Student: How does a binder cover a surface where oily side chains lie among acidic ones that prefer water? That is the problem at this site on eukaryotic translation initiation factor 5A.

The target is: MADEIHDDENFQTGDSGASSTFPKQCSALRKNEHALLKGRPCKIVEMSTSKTGKHGHAKVHLVGIDIFTGKKYEDVCPSTHNMDVPFVKRKDFQLMAINDDGYVALLDMDSFEEKSDLKLPDGELGQQIKDVFEKDESGILITVVSAMGEEAIMAYKNMPKD

The starting minibinder, 77 residues long, is: SYLRELVEIAERGVARFRQRVDKGEKDFARDAKWYVLLLFRDIYREQERIGEGVEEYRARYRAIRRRLKELTERLRQ

Backbone model:
């Protein structure tokens, strides 16, 4: 009867951290960290701080690139305010197959479960993955990035020899 | 069939992986696991190519994956 409290905490802790955010003071953000800008999970690529007046009412100007779409977003926030920071997860999978509809079959090399709910990305990356997979003799790893309930294939690499 | 051959090779590979894990030969165990992982792409593709009449081999493939998970967990201890 005394242990019900940890079940609620464990349930929340057991949720995917990649789909949630945590607050961080705007002045504590650094380049190459992540922030939610205009509702999008972004990597901070530029930031600057300006002071107005002698009372130190600083504002932070943030420029970020959406980690999924590559679009640029900007925002300005008072340095003492919090911004939401998304948890961003990266995981490599073995590429098993590319289906005719553009979906891929991936293998989780820790759990050995199949993941088949992602499409190849449009454009050059997707074409590169197709090309290398067609000639593949040694295996290909696919990097999947997850944040805020979104997932996408973002990179590939050859599996190591030997 | 080619699928049968691939699955049998993978099953022997899992047996080799198990032997290395049982003996505590961690470097050779990781090599044996890696060999089986490389076969998985070909097994998966061949099952999809054939489509029907492969249920026995799909079941054996799933069993291979389950055993690899178990042995991998032992290897990390």
């Amino acid at each position: 009867m005394a242990d019900e409290i940890h079940d609620d905490e464990n349930f929340q802790t057991g949720d995917s951290g990649a789909s949630s955010t945590f607050p961080k003071q705007c002045s504590a953000l650094r380049k190459n960290e992540h922030a939610l800008l205009k509702g999008r999970p972004c990597k901070i690529v530029e930031m600057s701080t300006s002071k107005t007046g002698k009372h130190g009412h600083a504002k932070v100007h943030l420029v970020g690139i959406d980690i999924f779409t590559g679009k640029k977003y900007e925002d300005v926030c008072p340095s003492t305010h919090n911004m939401d920071v998304p948890f961003v997860k990266r995981k490599d999978f073995q590429l098993m197959a590319i289906n005719d509809d553009g979906y891929v079959a991936l293998l989780d090399m820790d759990s050995f479960e199949e993941k088949s709910d992602l499409k190849l990305p449009d454009g050059e990356l997707g074409q590169q993955i197709k090309d290398v997979f067609e000639k593949d003799e040694s295996g290909i790893l696919i990097t999947v990035v997850s944040a805020m309930g979104e997932e996408a294939i973002m990179a590939y690499k050859n599996m190591p020899k030997d | 069939s080619y699928l049968r051959e691939l699955v049998e090779i993978a099953e022997r590979g899992v047996a080799r992986f198990r032997q290395r894990v049982d003996k505590g030969e961690k470097d050779f165990a990781r090599d044996a696991k890696w060999y089986v992982l490389l076969l998985f792409r070909d097994i998966y593709r061949e099952q999809e190519r054939i489509g029907e009449g492969v249920e026995e081999y799909r079941a054996r493939y799933r069993a291979i994956r389950r055993r690899l998970k178990e042995l991998t967990e032992r290897l990390r201890q």

Tutor: We can compare substitutions one by one against the best design so far, the reference. Every structure and binding outcome here is computed rather than measured.

Student: What is the predicted effect of W34→R, in the binder's second helix?

Tutor: Positive, strongly. Tryptophan rests on the target's loop residues M159 and P160, while arginine keeps only M159. Elsewhere, binder R45 gains a hydrogen bond to the target's M96 backbone, and binder R65 loses its salt bridge to target E114. A flexible cation may suit this acidic target better than a bulky ring. This design becomes the reference.

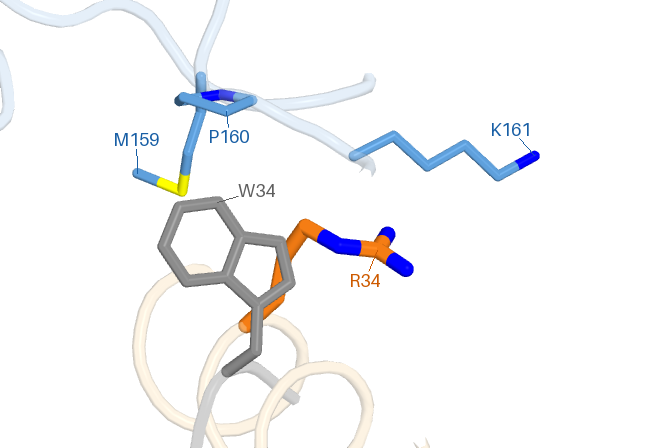
W34→R beside target M159, P160 and K161, with the old side chain gray, the new one orange and target residues blue. Each close-up shows one of several predicted models, with close polar atoms joined by dashes; the discussion ignores those that don't recur across predictions.

Student: Were the binder to carry Y44→E, in the same helix, how would it fare?

Tutor: Likely far worse than the reference. Tyrosine lies across target M96, A97, A105 and E114. The glutamate design cannot be placed reliably, so I can only infer that it gives up that packing and brings a negative charge near E114.

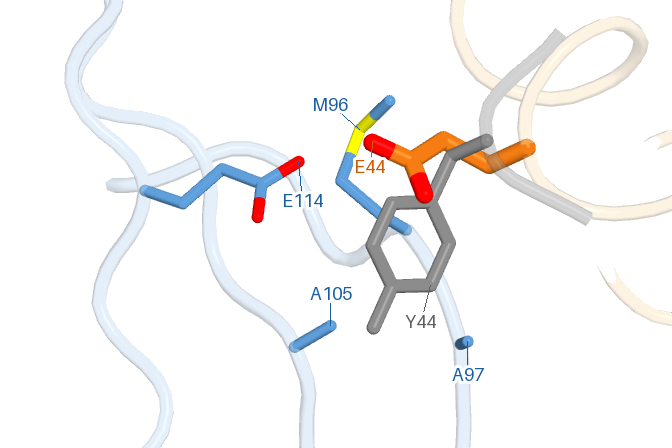
Y44→E with target M96, A97, A105 and E114.

Student: Is L68→N, in the third helix, enhancing, neutral or detrimental for predicted affinity?

Tutor: Detrimental. Both side chains touch target F112, but binder K69 loses its contact with that ring, and new contacts from binder K33, R34 and F40 do not compensate. A polar amide is probably a poor partner for phenylalanine.

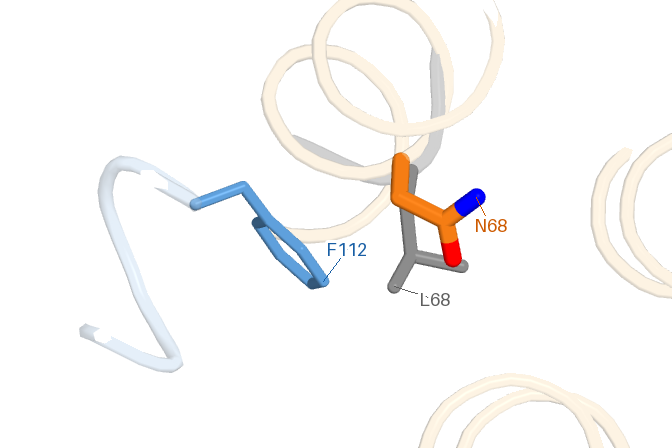
L68→N beside target F112.

Student: Up, down or flat: modelled binding after F40→L, in the second helix?

Tutor: Up. Phenylalanine presses against target L107, whereas leucine only grazes it and M96. Binder R45 loses its backbone hydrogen bond, but binder R34 reaches target K161, and target E114 gains a hydrogen bond from binder Y61 and a salt bridge from binder R65. Less bulk may let the neighbours settle. We carry this substitution forward.

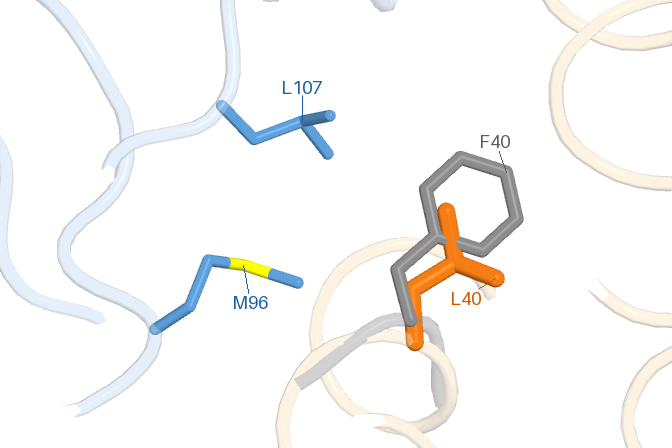
F40→L with target M96 and L107.

Student: What is the expected effect of L37→Y, one turn earlier?

Tutor: Negative, by a wide margin. The backbone hydrogen bond with target Q94 and the contact with target M109 survive, but tyrosine trades target F112 for M159, which binder R34 stops touching. The larger ring may not fit where leucine does.

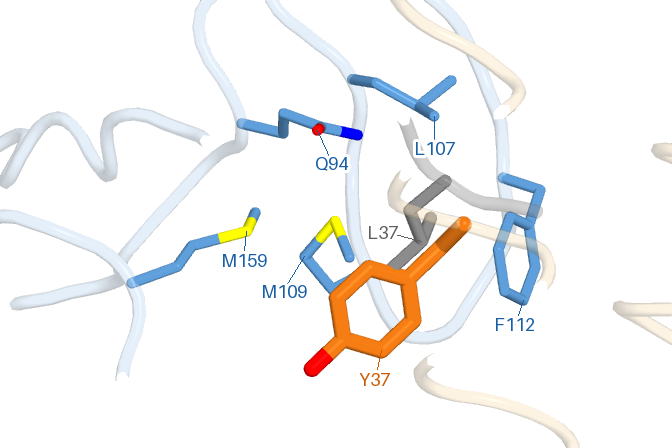
L37→Y among target Q94, L107, M109, F112 and M159.

Student: How would a design with K69→Y, in the third helix, compare?

Tutor: Likely far worse than the reference. Lysine lies along the target's loop at S111 and F112. A rigid ring might fit badly there, but this design has no trustworthy bound arrangement to confirm that.

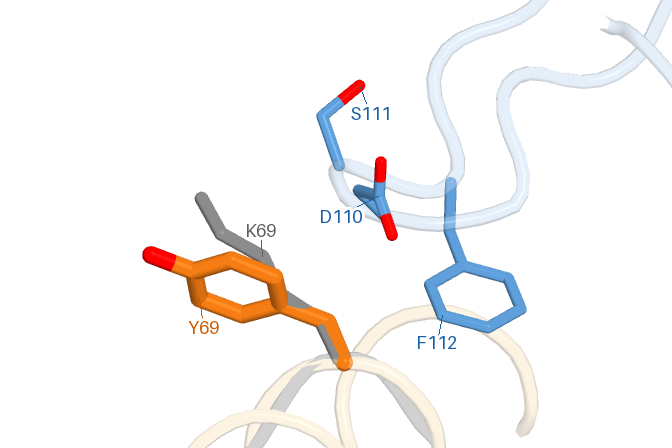
K69→Y laid onto the reference's pose, with target D110, S111 and F112.

Student: How would you classify L38→V, in the second helix?

Tutor: Neutral for predicted affinity. Either side chain meets target S138, so the shorter one seems sufficient. Binder R41 adds a hydrogen bond to the target's D136 backbone without evident benefit, and the reference keeps leucine.

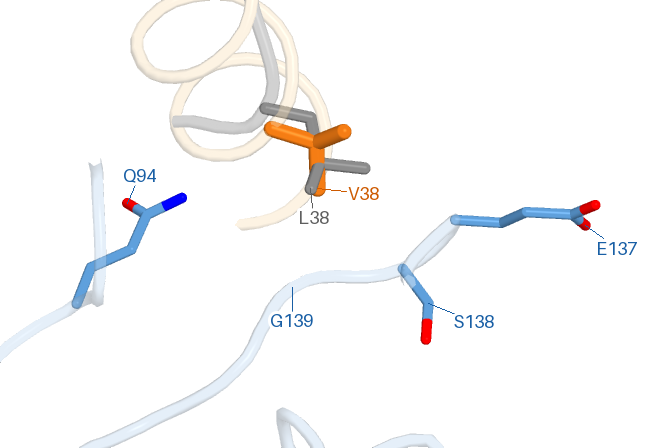
L38→V with target Q94, E137, S138 and G139.

Student: Does computed binding go up, down or stay flat with D27→R, earlier in that helix?

Tutor: Flat. Aspartate has no steady partner on the target, while arginine forms a salt bridge with target D162. That residue ends the chain, where mobility and water may make an ion pair worth little.

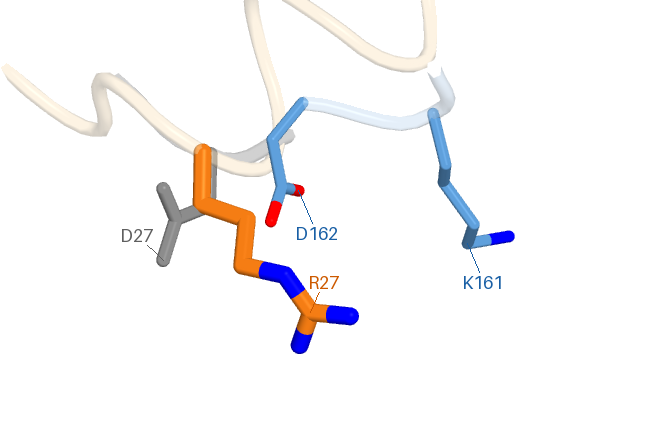
D27→R with target K161 and D162.

Student: And the predicted effect of D27→I?

Tutor: Neutral. Like aspartate, isoleucine makes no lasting contact. Acidic, basic and nonpolar residues fare alike here, suggesting that the position contributes little. Aspartate stays.

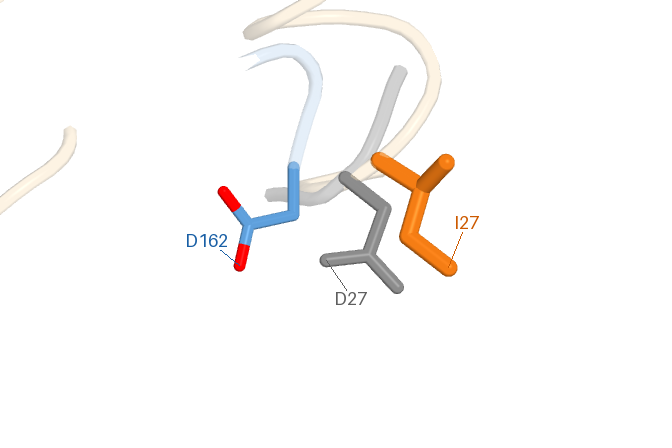
D27→I with target D162.

Student: Suppose the third helix carries Y61→F. How does the binder fare?

Tutor: Likely on par with the reference. Removing the hydroxyl removes the hydrogen bond to target E114, leaving a ring that just brushes target M96 and E114. That bond appears dispensable, though we keep tyrosine.

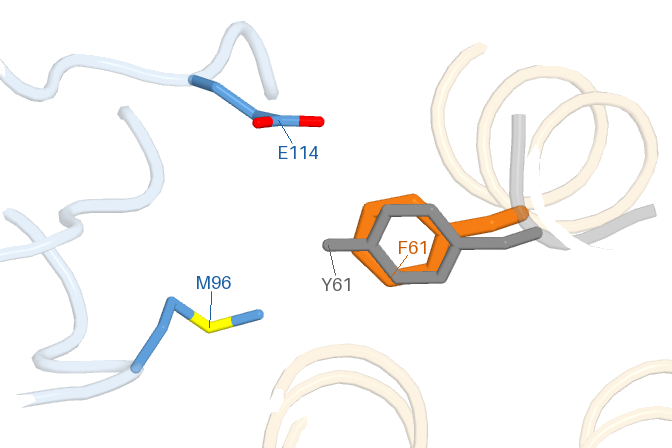
Y61→F with target M96 and E114.

Student: Enhancing, neutral or detrimental: what is predicted for L68→A?

Tutor: Enhancing. Alanine still touches target F112, and the only other change is that binder R41 leaves target F133, so the contacts do not explain the gain. Perhaps a methyl group gives F112 room without asparagine's polarity. This design is the new reference.

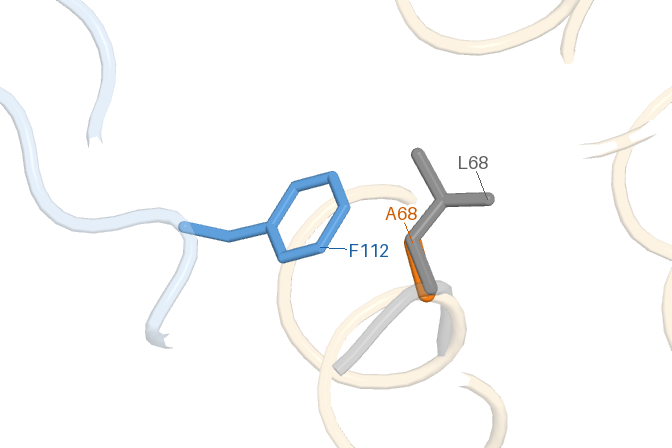
L68→A beside target F112.

Student: Which way does modelled binding move after A68→W?

Tutor: Down, sharply. Tryptophan also contacts target F112, but binder K33 loses that ring, while binder R30 picks up target D162. Crowding is plausible, since alanine outranks every larger residue tried here.

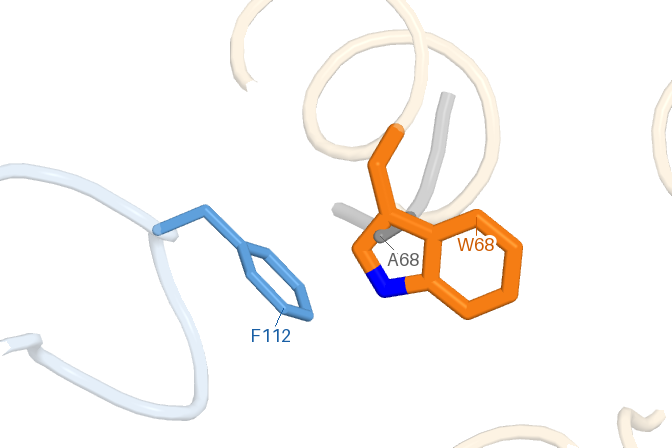
A68→W beside target F112.

Student: What effect is expected from K69→I, next door?

Tutor: Strongly negative. Isoleucine touches target S111 and F112 just as lysine does. Binder L37 loses target M159, and binder R34 gains a hydrogen bond to the target's K161 backbone. With tyrosine also faring badly, I suspect that lysine's flexibility, or its charge near target D110, matters.

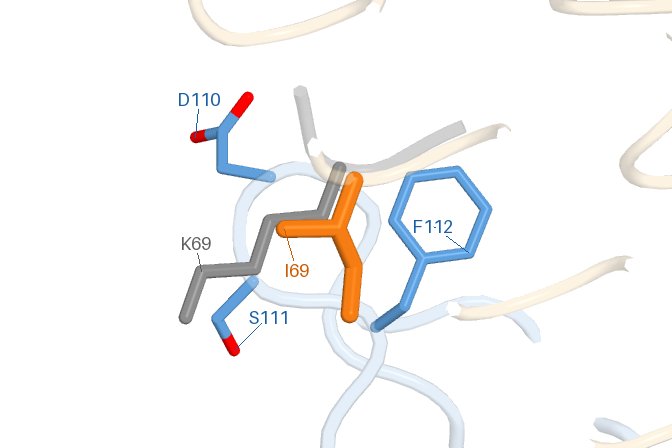
K69→I with target D110, S111 and F112.

Student: Were the third helix to carry R65→K, how would the design do?

Tutor: Likely level with the reference. Lysine keeps the contact with target F112 and the salt bridge to target E114. It lacks arginine's hydrogen bond to the F112 backbone and its packing against E114, apparently at little cost.

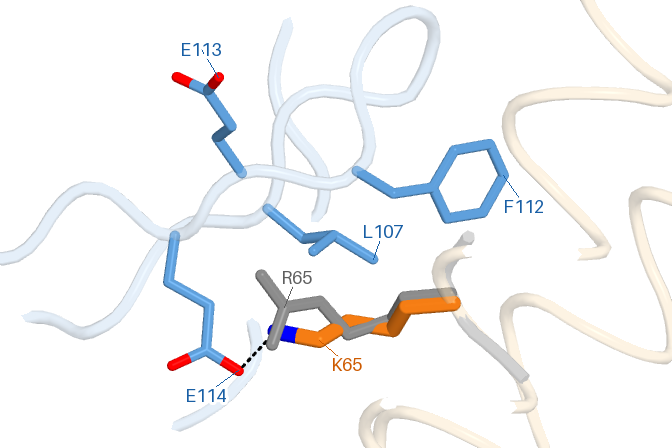
R65→K with target L107, F112, E113 and E114.

Student: How do you classify R65→A for predicted affinity?

Tutor: Neutral. Alanine scarcely reaches target F112 and loses arginine's polar bonds, and binder Y61 also lets go of target E114. Other contacts may compensate: binder Y44 hydrogen-bonds to E114, binder R45 bonds to the target's L95 backbone, and binder R41 leans on target D136. The reference retains arginine.

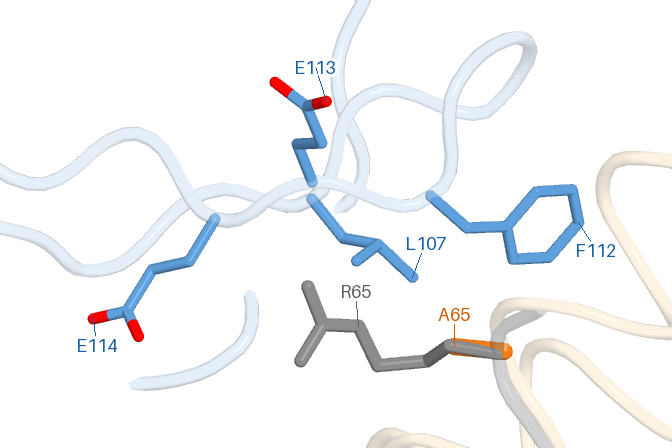
R65→A with target L107, F112, E113 and E114.

Student: Up, down or flat: expected binding after R41→H, in the second helix?

Tutor: Down. Arginine lies against target M96 and forms a salt bridge with target D136. Histidine, shorter and mostly uncharged, touches target M96 and F133 but loses the bridge, which may explain the drop. Binder L37, Y44 and R45 also shed contacts, although binder K33 and T72 engage target D110.

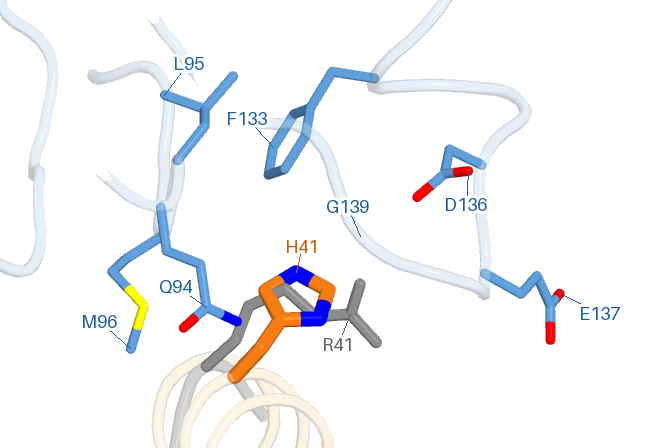
R41→H with target residues including M96, F133 and D136.

Student: What is predicted for R66→K, in the third helix?

Tutor: Neutral. Neither residue consistently touches the target, and the charge is conserved. The reference stands.

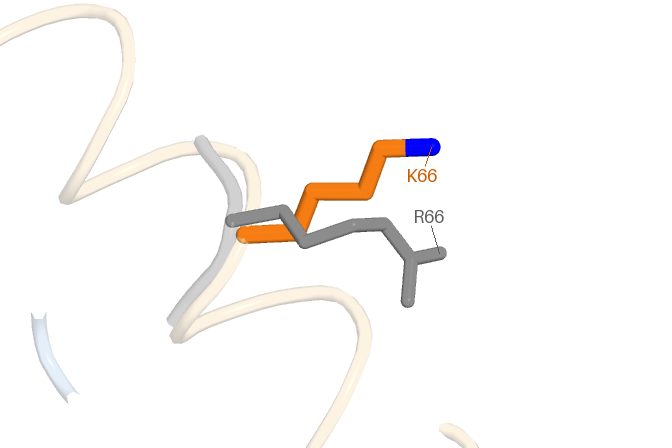
R66→K, with no target residue close enough to be drawn.

Student: Which design comes out best overall?

Tutor: The one combining W34→R, F40→L and L68→A. Its interface is confidently modelled, and it is predicted to bind far better than the start.

Its sequence is: SYLRELVEIAERGVARFRQRVDKGEKDFARDAKRYVLLLLRDIYREQERIGEGVEEYRARYRAIRRRAKELTERLRQ

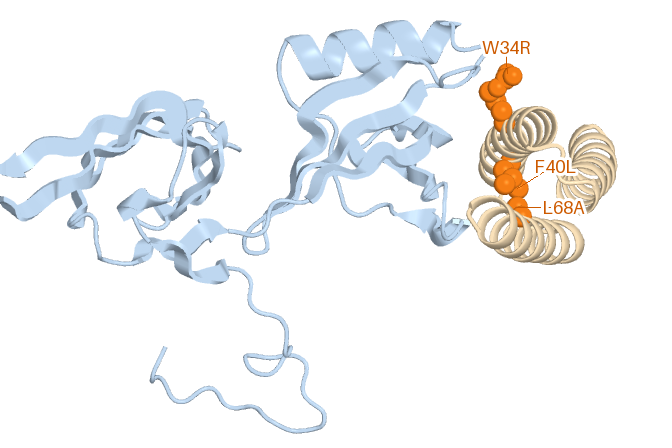
The whole final complex, with the target pale blue, the binder pale orange and side chains that differ from the start as orange spheres.

Student: So what does this target want from a binder?

Tutor: On the binder's second helix, the predictions favor tyrosine at 44 across the target's M96 and A97, leucine at 37 against target F112, and arginine at 41 reaching target D136. They prefer arginine to tryptophan at 34, and leucine to phenylalanine at 40. On the third helix, they favor a small nonpolar residue at 68 and lysine at 69, both beside target F112.

Binder positions 27, 38, 61, 65 and 66 tolerate the substitutions tried, even when a salt bridge comes or goes. The predictions argue against an acid at 44, histidine at 41, asparagine at 68 and isoleucine at 69, and against large rings at 37, 68 or 69, around the target's F112.